# Mutations in a minibinder against a DUF403 protein

The target is a DUF403 domain-containing protein from Arcobacteraceae.

Target sequence: MEQLLTTNVANNLYWFGRYLERVEATLIETLFHFDKIVDIDKDSGKKFYKKLGIDIEYTNAKDFLKESIFGKHDANIYKLISYAKENAIISRSNIDTEAFGSVIELADLLKHSSHANFSIDCRFIEYILSLISQIWGELTRREKRDTSDYFIRLGKFVEKVDFHLRVGHDKEFSLVVIEEIDKIATILAPNAKFKTYDENDTYEAILNSVNSKINKIIVEEE

Starting binder sequence: MTPREEILADFLQVLKIAARGDIEEADRKLEELIEKTKERLPGREGSRLIFAMVQLYNDIRWNRVR

Predicted structure:
Amino acid sequence: MEQLLTTNVANNLYWFGRYLERVEATLIETLFHFDKIVDIDKDSGKKFYKKLGIDIEYTNAKDFLKESIFGKHDANIYKLISYAKENAIISRSNIDTEAFGSVIELADLLKHSSHANFSIDCRFIEYILSLISQIWGELTRREKRDTSDYFIRLGKFVEKVDFHLRVGHDKEFSLVVIEEIDKIATILAPNAKFKTYDENDTYEAILNSVNSKINKIIVEEE
Amino acid sequence: MTPREEILADFLQVLKIAARGDIEEADRKLEELIEKTKERLPGREGSRLIFAMVQLYNDIRWNRVR
């Protein structure tokens, strides 16, 4: 007999996966655009963040890294990690103990780095990415998958689709990831019916349809 | 087509093979693609792209083999 999650816990596990993936995806792009700012196009970081709906400002590549993590905008990494931590705390009993500890460690790292004369460089960002990689590894080592694992993964995959659609990557990647979302949706809500997507649909239509699926899944777990 | 774009197009085909359930073939194709990426995109750009591709592949594989 499967253990049911409350709507609140399911939603927090889902957004934990969403925010953790968003941090990882944004930081990978931040490193890529850092190199472009140095060598090719000093506006590269502005062009990237504009796709996220953010007008980031920086004076050079190193300042771009600092603004990505601690800048006054809605995608700053410190804020996003703080949200992931809050979701993890609420869902603590449903998250692997070592993964939870690693999330706390990551959040503390960022908090202490916000008030120091700490130099933000690519190695610092690579270290953050290694900690996130460790968290994902700890979250996936279970031999038996449960409902909590699926909600975290659902959040991760939905964020991949959202992020890819925003940055203008090939829609076919999003469609492949949506197939994985649909597999998880069938496991979590086996009686629900979900429509398929057409690659000719607009970005907004695809994202709205994915969000509608998520709402159905979370409501039906009640 | 840039080397990054070529690698990503190849990666999409690997994911489609895995999505059909041909996991042994997809594993083999991913290994070949990792080596191609090291050659075509040496250094940090290639390493980061390989990391991202392997992470996504393992996430999809997670759904297909368990």
């Amino acid at each position: 007999m499967e253990q049911l999650l409350t709507t609140n816990v399911a939603n927090n596990l889902y957004w934990f996966g969403r925010y953790l993936e968003r941090v990882e995806a944004t930081l990978i792009e931040t490193l890529f655009h850092f190199d472009k700012i140095v060598d090719i196009d000093k506006d590269s970081g502005k062009k990237f963040y504009k796709k996220l709906g953010i007008d980031i400002e920086y004076t050079n590549a190193k300042d771009f890294l600092k603004e990505s993590i601690f800048g006054k905008h809605d995608a700053n990494i410190y804020k996003l990690i703080s949200y992931a931590k809050e979701n993890a705390i609420i869902s603590r009993s449903n998250i692997d103990t070592e993964a939870f500890g690693s999330v706390i460690e990551l959040a503390d790292l960022l908090k202490h780095s916000s008030h120091a004369n700490f130099s933000i460089d690519c190695r610092f960002i690579e270290y953050i990415l290694s900690l996130i990689s460790q968290i994902w590894g700890e979250l996936t080592r279970r031999e038996k998958r449960d409902t909590s694992d699926y909600f975290i993964r659902l959040g991760k995959f939905v964020e991949k689709v959202d992020f890819h659609l925003r940055v203008g990557h090939d829609k076919e990647f999003s469609l492949v990831v949506i197939e994985e979302i649909d597999k998880i949706a069938t496991i979590l809500a086996p009686n629900a019916k979900f429509k398929t997507y057409d690659e000719n649909d607009t970005y907004e239509a695809i994202l709205n349809s994915v969000n509608s699926k998520i709402n159905k899944i979370i409501v039906e777990e009640e | 087509m840039t080397p990054r774009e070529e690698i990503l197009a190849d990666f999409l085909q690997v994911l489609k093979i895995a999505a059909r359930g041909d996991i042994e073939e997809a594993d083999r194709k991913l290994e070949e693609l990792i080596e191609k990426t090291k050659e075509r995109l040496p250094g940090r750009e290639g390493s980061r792209l390989i990391f991202a591709m392997v992470q996504l592949y393992n996430d999809i594989r997670w759904n297909r083999v368990r």

All structures and binding effects here come from computation, not measurement.

## 1. p.Leu15Met

Does p.Leu15Met make this binder stickier to the target?

No, it is predicted to be less sticky. In the binder's first helix, methionine rests on target Phe173 and Val176 just as leucine does, while binder Asn63 loses a backbone hydrogen bond to target Lys183. The more flexible side chain may fit less snugly. Only improvements are carried forward, so Leu15 stays.

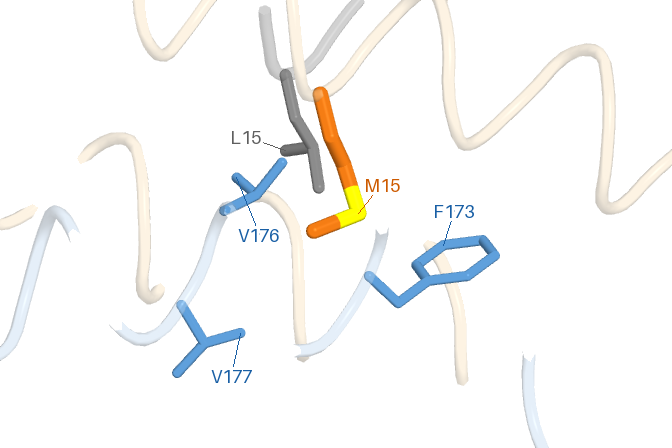
Binder p.Leu15Met, with the old side chain gray, the new one orange, and target Phe173, Val176 and Val177 blue. These views use one predicted model apiece and draw its polar contacts as dashes; the text goes by what most predictions agree on, which may be fewer bonds.

## 2. p.Phe51Tyr

Good or bad for binding: p.Phe51Tyr?

Good, according to the prediction. Phenylalanine in the binder's third helix lies against target Ile28. Tyrosine keeps that contact, leans on target Leu129, and hydrogen-bonds to target Glu24, Ser133 and the Leu129 backbone. Its hydroxyl appears to suit the polar rim of a greasy patch. This variant becomes the best design so far.

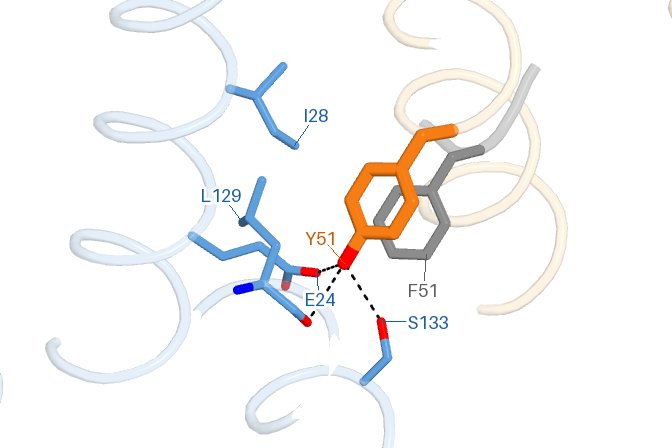
Binder p.Phe51Tyr with target Glu24, Ile28, Leu129 and Ser133.

## 3. p.Tyr51Asp

What consequence does p.Tyr51Asp have for binding to the target?

Predicted binding becomes much weaker. The tyrosine's packing and hydrogen bonds vanish, and aspartate finds no lasting partner. It is probably too short to reach target Ile28 and Leu129, and its charge may be unwelcome near target Glu24.

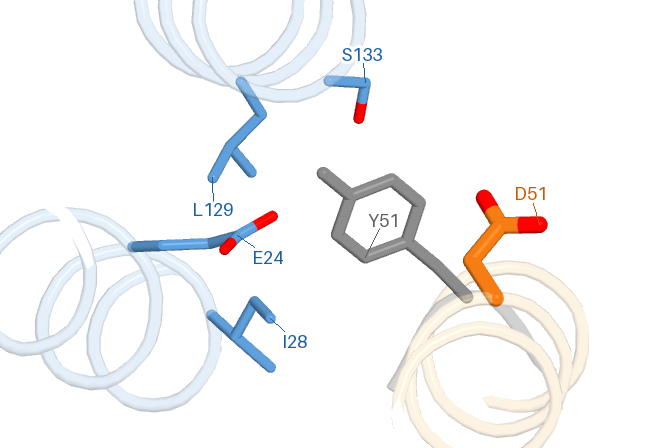
Binder p.Tyr51Asp with target Glu24, Ile28, Leu129 and Ser133.

## 4. p.Asn63Asp

Is p.Asn63Asp favourable or unfavourable for binding?

Strongly unfavourable, as computed. Binder Asn63, late in the third helix, touches target Ile184 and hydrogen-bonds to both the side chain and backbone of target Glu180. With aspartate, the binder cannot be placed reliably. Repulsion from Glu180 is a plausible cause.

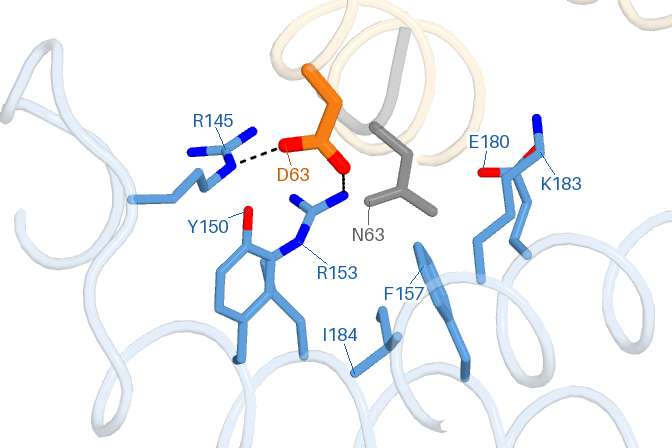
Binder p.Asn63Asp with target residues including Phe157, Glu180, Lys183 and Ile184.

## 5. p.Asn63Ser

Does p.Asn63Ser damage the interface?

Yes, binding is expected to suffer badly. Serine still hydrogen-bonds to target Glu180, but gives up asparagine's packing against target Glu180 and Ile184 and its other hydrogen bonds. It seems too small to fill this site.

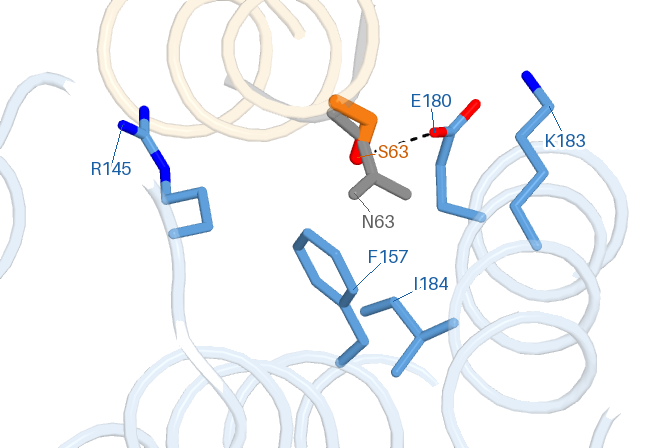
Binder p.Asn63Ser with target residues including Glu180, Lys183 and Ile184.

## 6. p.Leu15Gln

Does p.Leu15Gln make the binder stickier?

No, it is modelled as far less sticky. In the best design so far, binder Leu15 sits against target Phe173, whereas the variant yields no trustworthy arrangement of the complex. A polar amide is probably a poor substitute for hydrocarbon beside that aromatic ring.

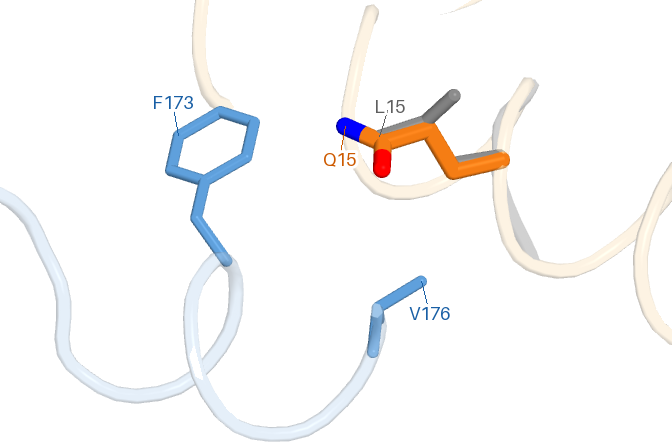
Binder p.Leu15Gln with target Phe173 and Val176.

## 7. p.Asp59His

Is p.Asp59His good or bad for binding?

Very bad, by prediction. Binder Asp59, in the third helix, forms salt bridges with target Arg153, Lys156 and Lys160, although target Glu21 is also close. With histidine, the binder's position becomes uncertain. This largely positive cluster likely needs a negative partner, which histidine cannot supply.

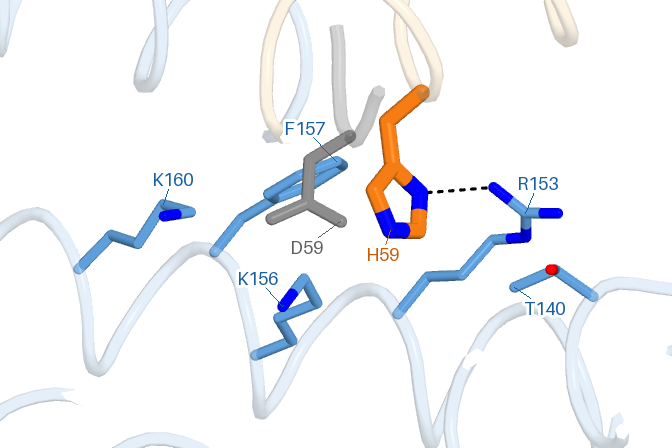
Binder p.Asp59His with target Thr140, Arg153, Lys156, Phe157 and Lys160.

## 8. p.Leu15Ile

What does p.Leu15Ile do to binding?

Computed binding becomes weaker. Isoleucine keeps leucine's contact with target Phe173 and adds target Val176, while binder Tyr51 loses its hydrogen bond to target Ser133. Branching closer to the backbone may shift how the binder sits, suggesting that shape matters here as well as greasiness.

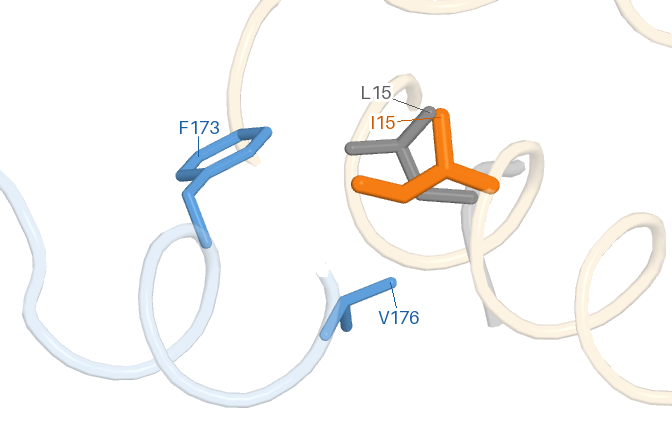
Binder p.Leu15Ile with target Phe173 and Val176.

## 9. p.Trp62Leu

Is p.Trp62Leu a favourable or an unfavourable mutation?

It is predicted to be highly unfavourable. Binder Trp62, in the third helix, spreads across target Thr140, Arg145, Tyr150 and Arg153. Leucine only grazes the arginines, and binder Asp59 loses its salt bridge to Arg153. The broad indole ring apparently covers a surface that leucine cannot span.

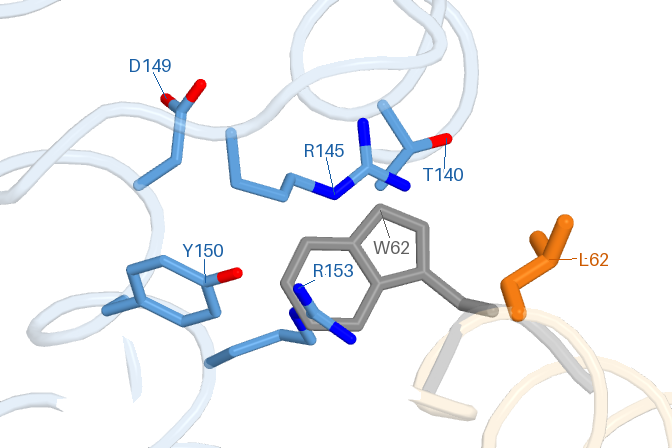
Binder p.Trp62Leu with target Thr140, Arg145, Asp149, Tyr150 and Arg153.

## 10. p.Glu45Val

Can you tell whether p.Glu45Val harms the interface?

Yes, modelled binding suffers. Binder Glu45, in the third helix, has no persistent target contact. Valine brushes target Phe32 and Asp35, and binder Arg48 gains contact with Phe32. These contacts do not explain the decline.

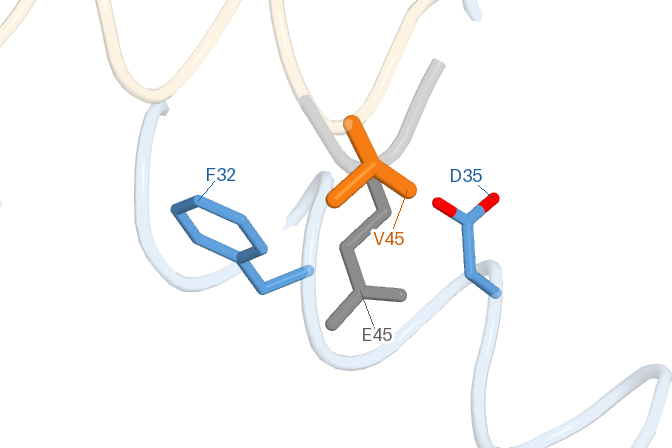
Binder p.Glu45Val with target Phe32 and Asp35.

## 11. p.Val54Thr

Is the binder stickier with p.Val54Thr?

Yes, it is predicted to be stickier. Neither residue at this third-helix position steadily touches the target. Elsewhere, binder Tyr51 loses its hydrogen bond to target Glu24, and binder Asn63 its packing against target Glu180, so the contacts leave the gain unexplained. The best design so far now carries p.Phe51Tyr+p.Val54Thr.

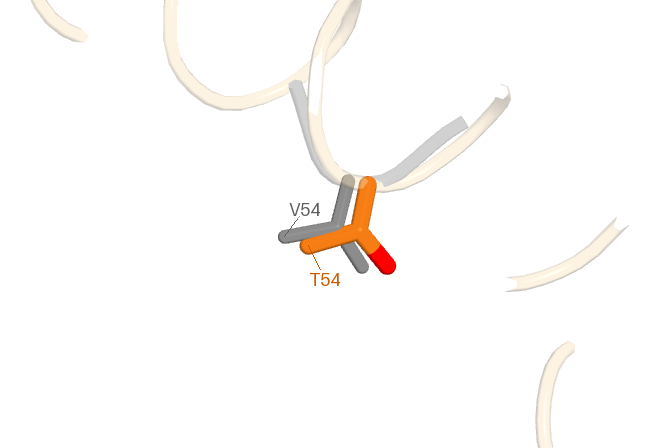
Binder p.Val54Thr, with no target residue near enough to be drawn.

## 12. p.Leu12Ala

Good or bad for binding: p.Leu12Ala?

Very bad, the computation suggests. Binder Leu12, in the first helix, nestles against target Glu172 and Phe173. The alanine variant has no dependable placement on the target, perhaps because a methyl group leaves too much of Phe173 uncovered.

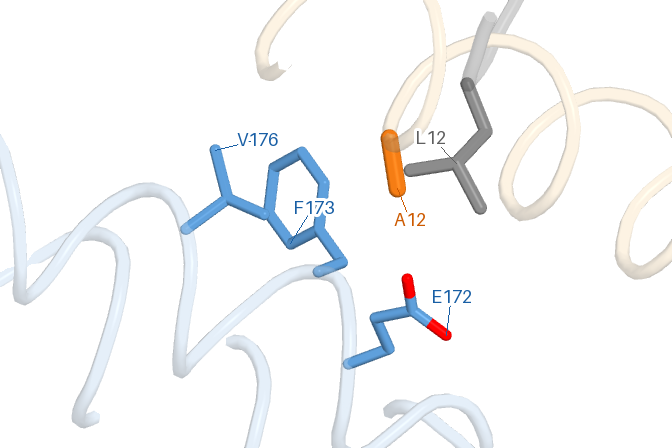
Binder p.Leu12Ala with target Glu172, Phe173 and Val176.

## 13. p.Asn63Leu

What consequence does p.Asn63Leu have for binding?

Essentially none; predicted binding is about the same. Leucine gives up asparagine's hydrogen bonds but lies against target Glu180, Lys183 and Ile184, while binder Ile60 gains contact with target Val176 and Val177. The packing may offset the lost polar bonds. With no clear gain, Asn63 stays.

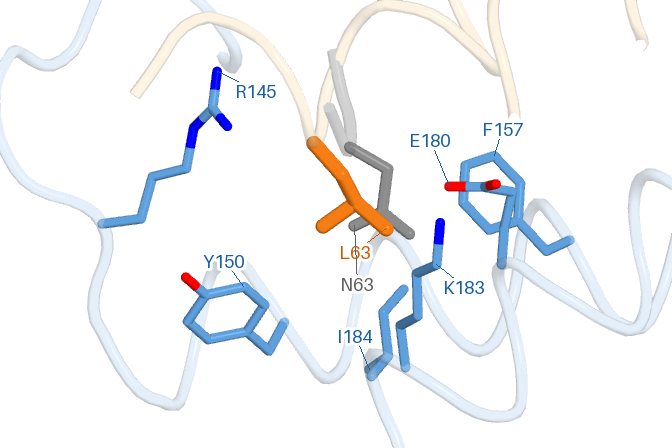
Binder p.Asn63Leu with target residues including Phe157, Glu180, Lys183 and Ile184.

## 14. p.Arg48Lys

Is p.Arg48Lys favourable or unfavourable for binding?

Sharply unfavourable in the prediction. Binder Arg48, in the third helix, rests on target Leu31 and forms salt bridges with target Asp35 and Glu126. Lysine preserves the charge, yet no reliable complex emerges. Arginine's longer reach and broad guanidinium group may be needed to engage these acids together.

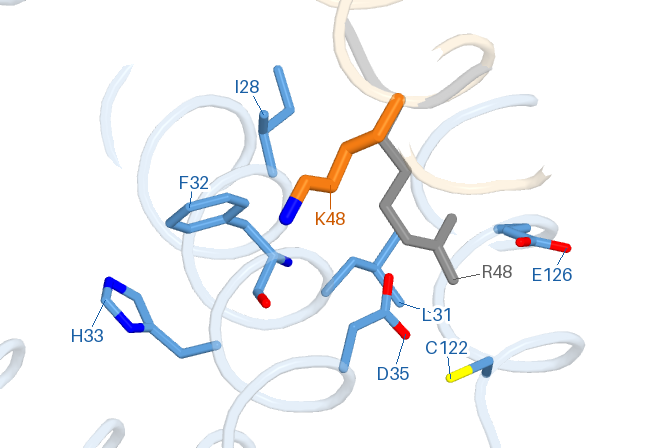
Binder p.Arg48Lys, overlaid on the earlier design's pose, with target residues including Leu31, Asp35 and Glu126.

## 15. p.Asn63Arg

Would p.Asn63Arg damage the interface?

Yes, computed binding suffers greatly. Arginine forms a salt bridge with target Glu180, but loses asparagine's contacts with target Phe157 and Ile184 and brings positive charge near target Lys183. Those costs probably outweigh the new bridge.

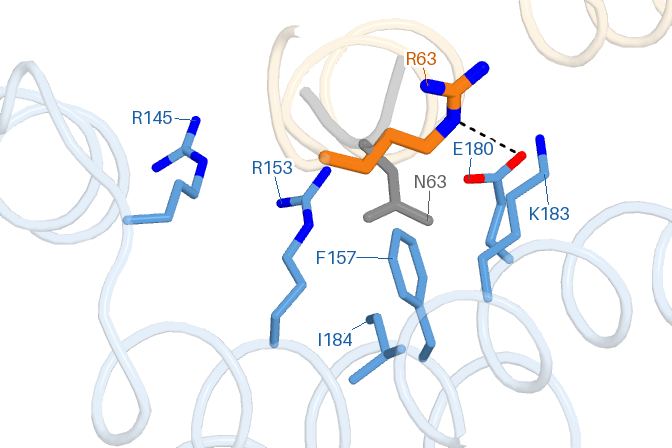
Binder p.Asn63Arg with target residues including Phe157, Glu180, Lys183 and Ile184.

## 16. p.Arg64Asn

Does p.Arg64Asn make this binder stickier to the target?

Yes, it is modelled as stickier. At the end of the binder's third helix, arginine forms a salt bridge with target Glu180 but lies against the positive target Lys183. Asparagine hydrogen-bonds to both, and the backbone of binder Ala19 gains a hydrogen bond to Lys183. A neutral amide may suit these opposite charges better. The mutation is kept.

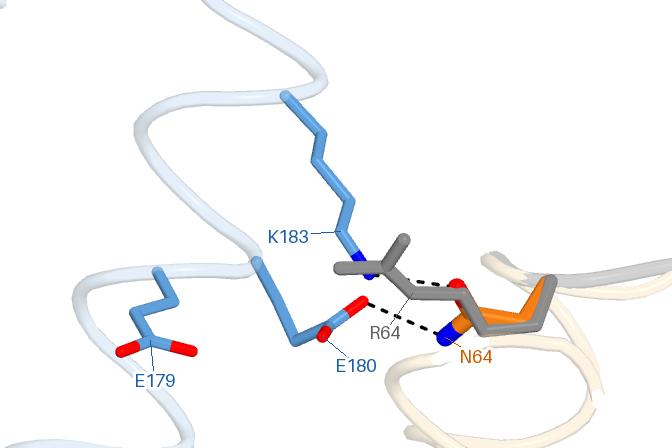
Binder p.Arg64Asn with target Glu179, Glu180 and Lys183.

## The resulting design

The best design overall carries p.Phe51Tyr+p.Val54Thr+p.Arg64Asn. It ranks far above the start in predicted binding, and its interface is modelled with confidence.

Final binder sequence: MTPREEILADFLQVLKIAARGDIEEADRKLEELIEKTKERLPGREGSRLIYAMTQLYNDIRWNNVR

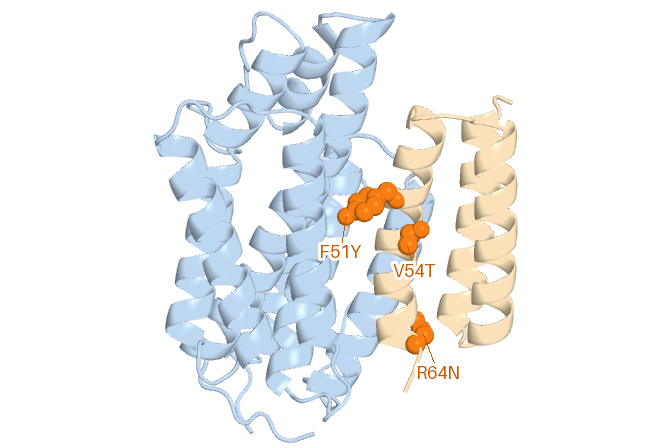
The whole final complex, with the target pale blue, the binder pale orange and side chains that differ from the start as orange spheres.

## What this target wants from a binder

On the binder's first helix, the predictions favour leucine at positions 12 and 15, against target Phe173. Alanine at 12 or glutamine at 15 is very costly, and even methionine and isoleucine fall short at 15.

On the third helix, they favour arginine at 48 between target Asp35 and Glu126, tyrosine at 51 beside target Ile28, Leu129 and Ser133, aspartate at 59 facing target Arg153, Lys156 and Lys160, and tryptophan at 62 against target Arg145 and Tyr150. The replacements to avoid are lysine at 48, aspartate at 51, histidine at 59 and leucine at 62.

Near target Glu180 and Lys183, the predictions prefer uncharged side chains. Binder position 63 takes asparagine or leucine, both large enough to reach target Ile184, but fares poorly with serine or either charge. At 64, asparagine does better than arginine. Threonine at 54 and glutamate at 45 are each preferred to valine, for reasons the target contacts do not reveal.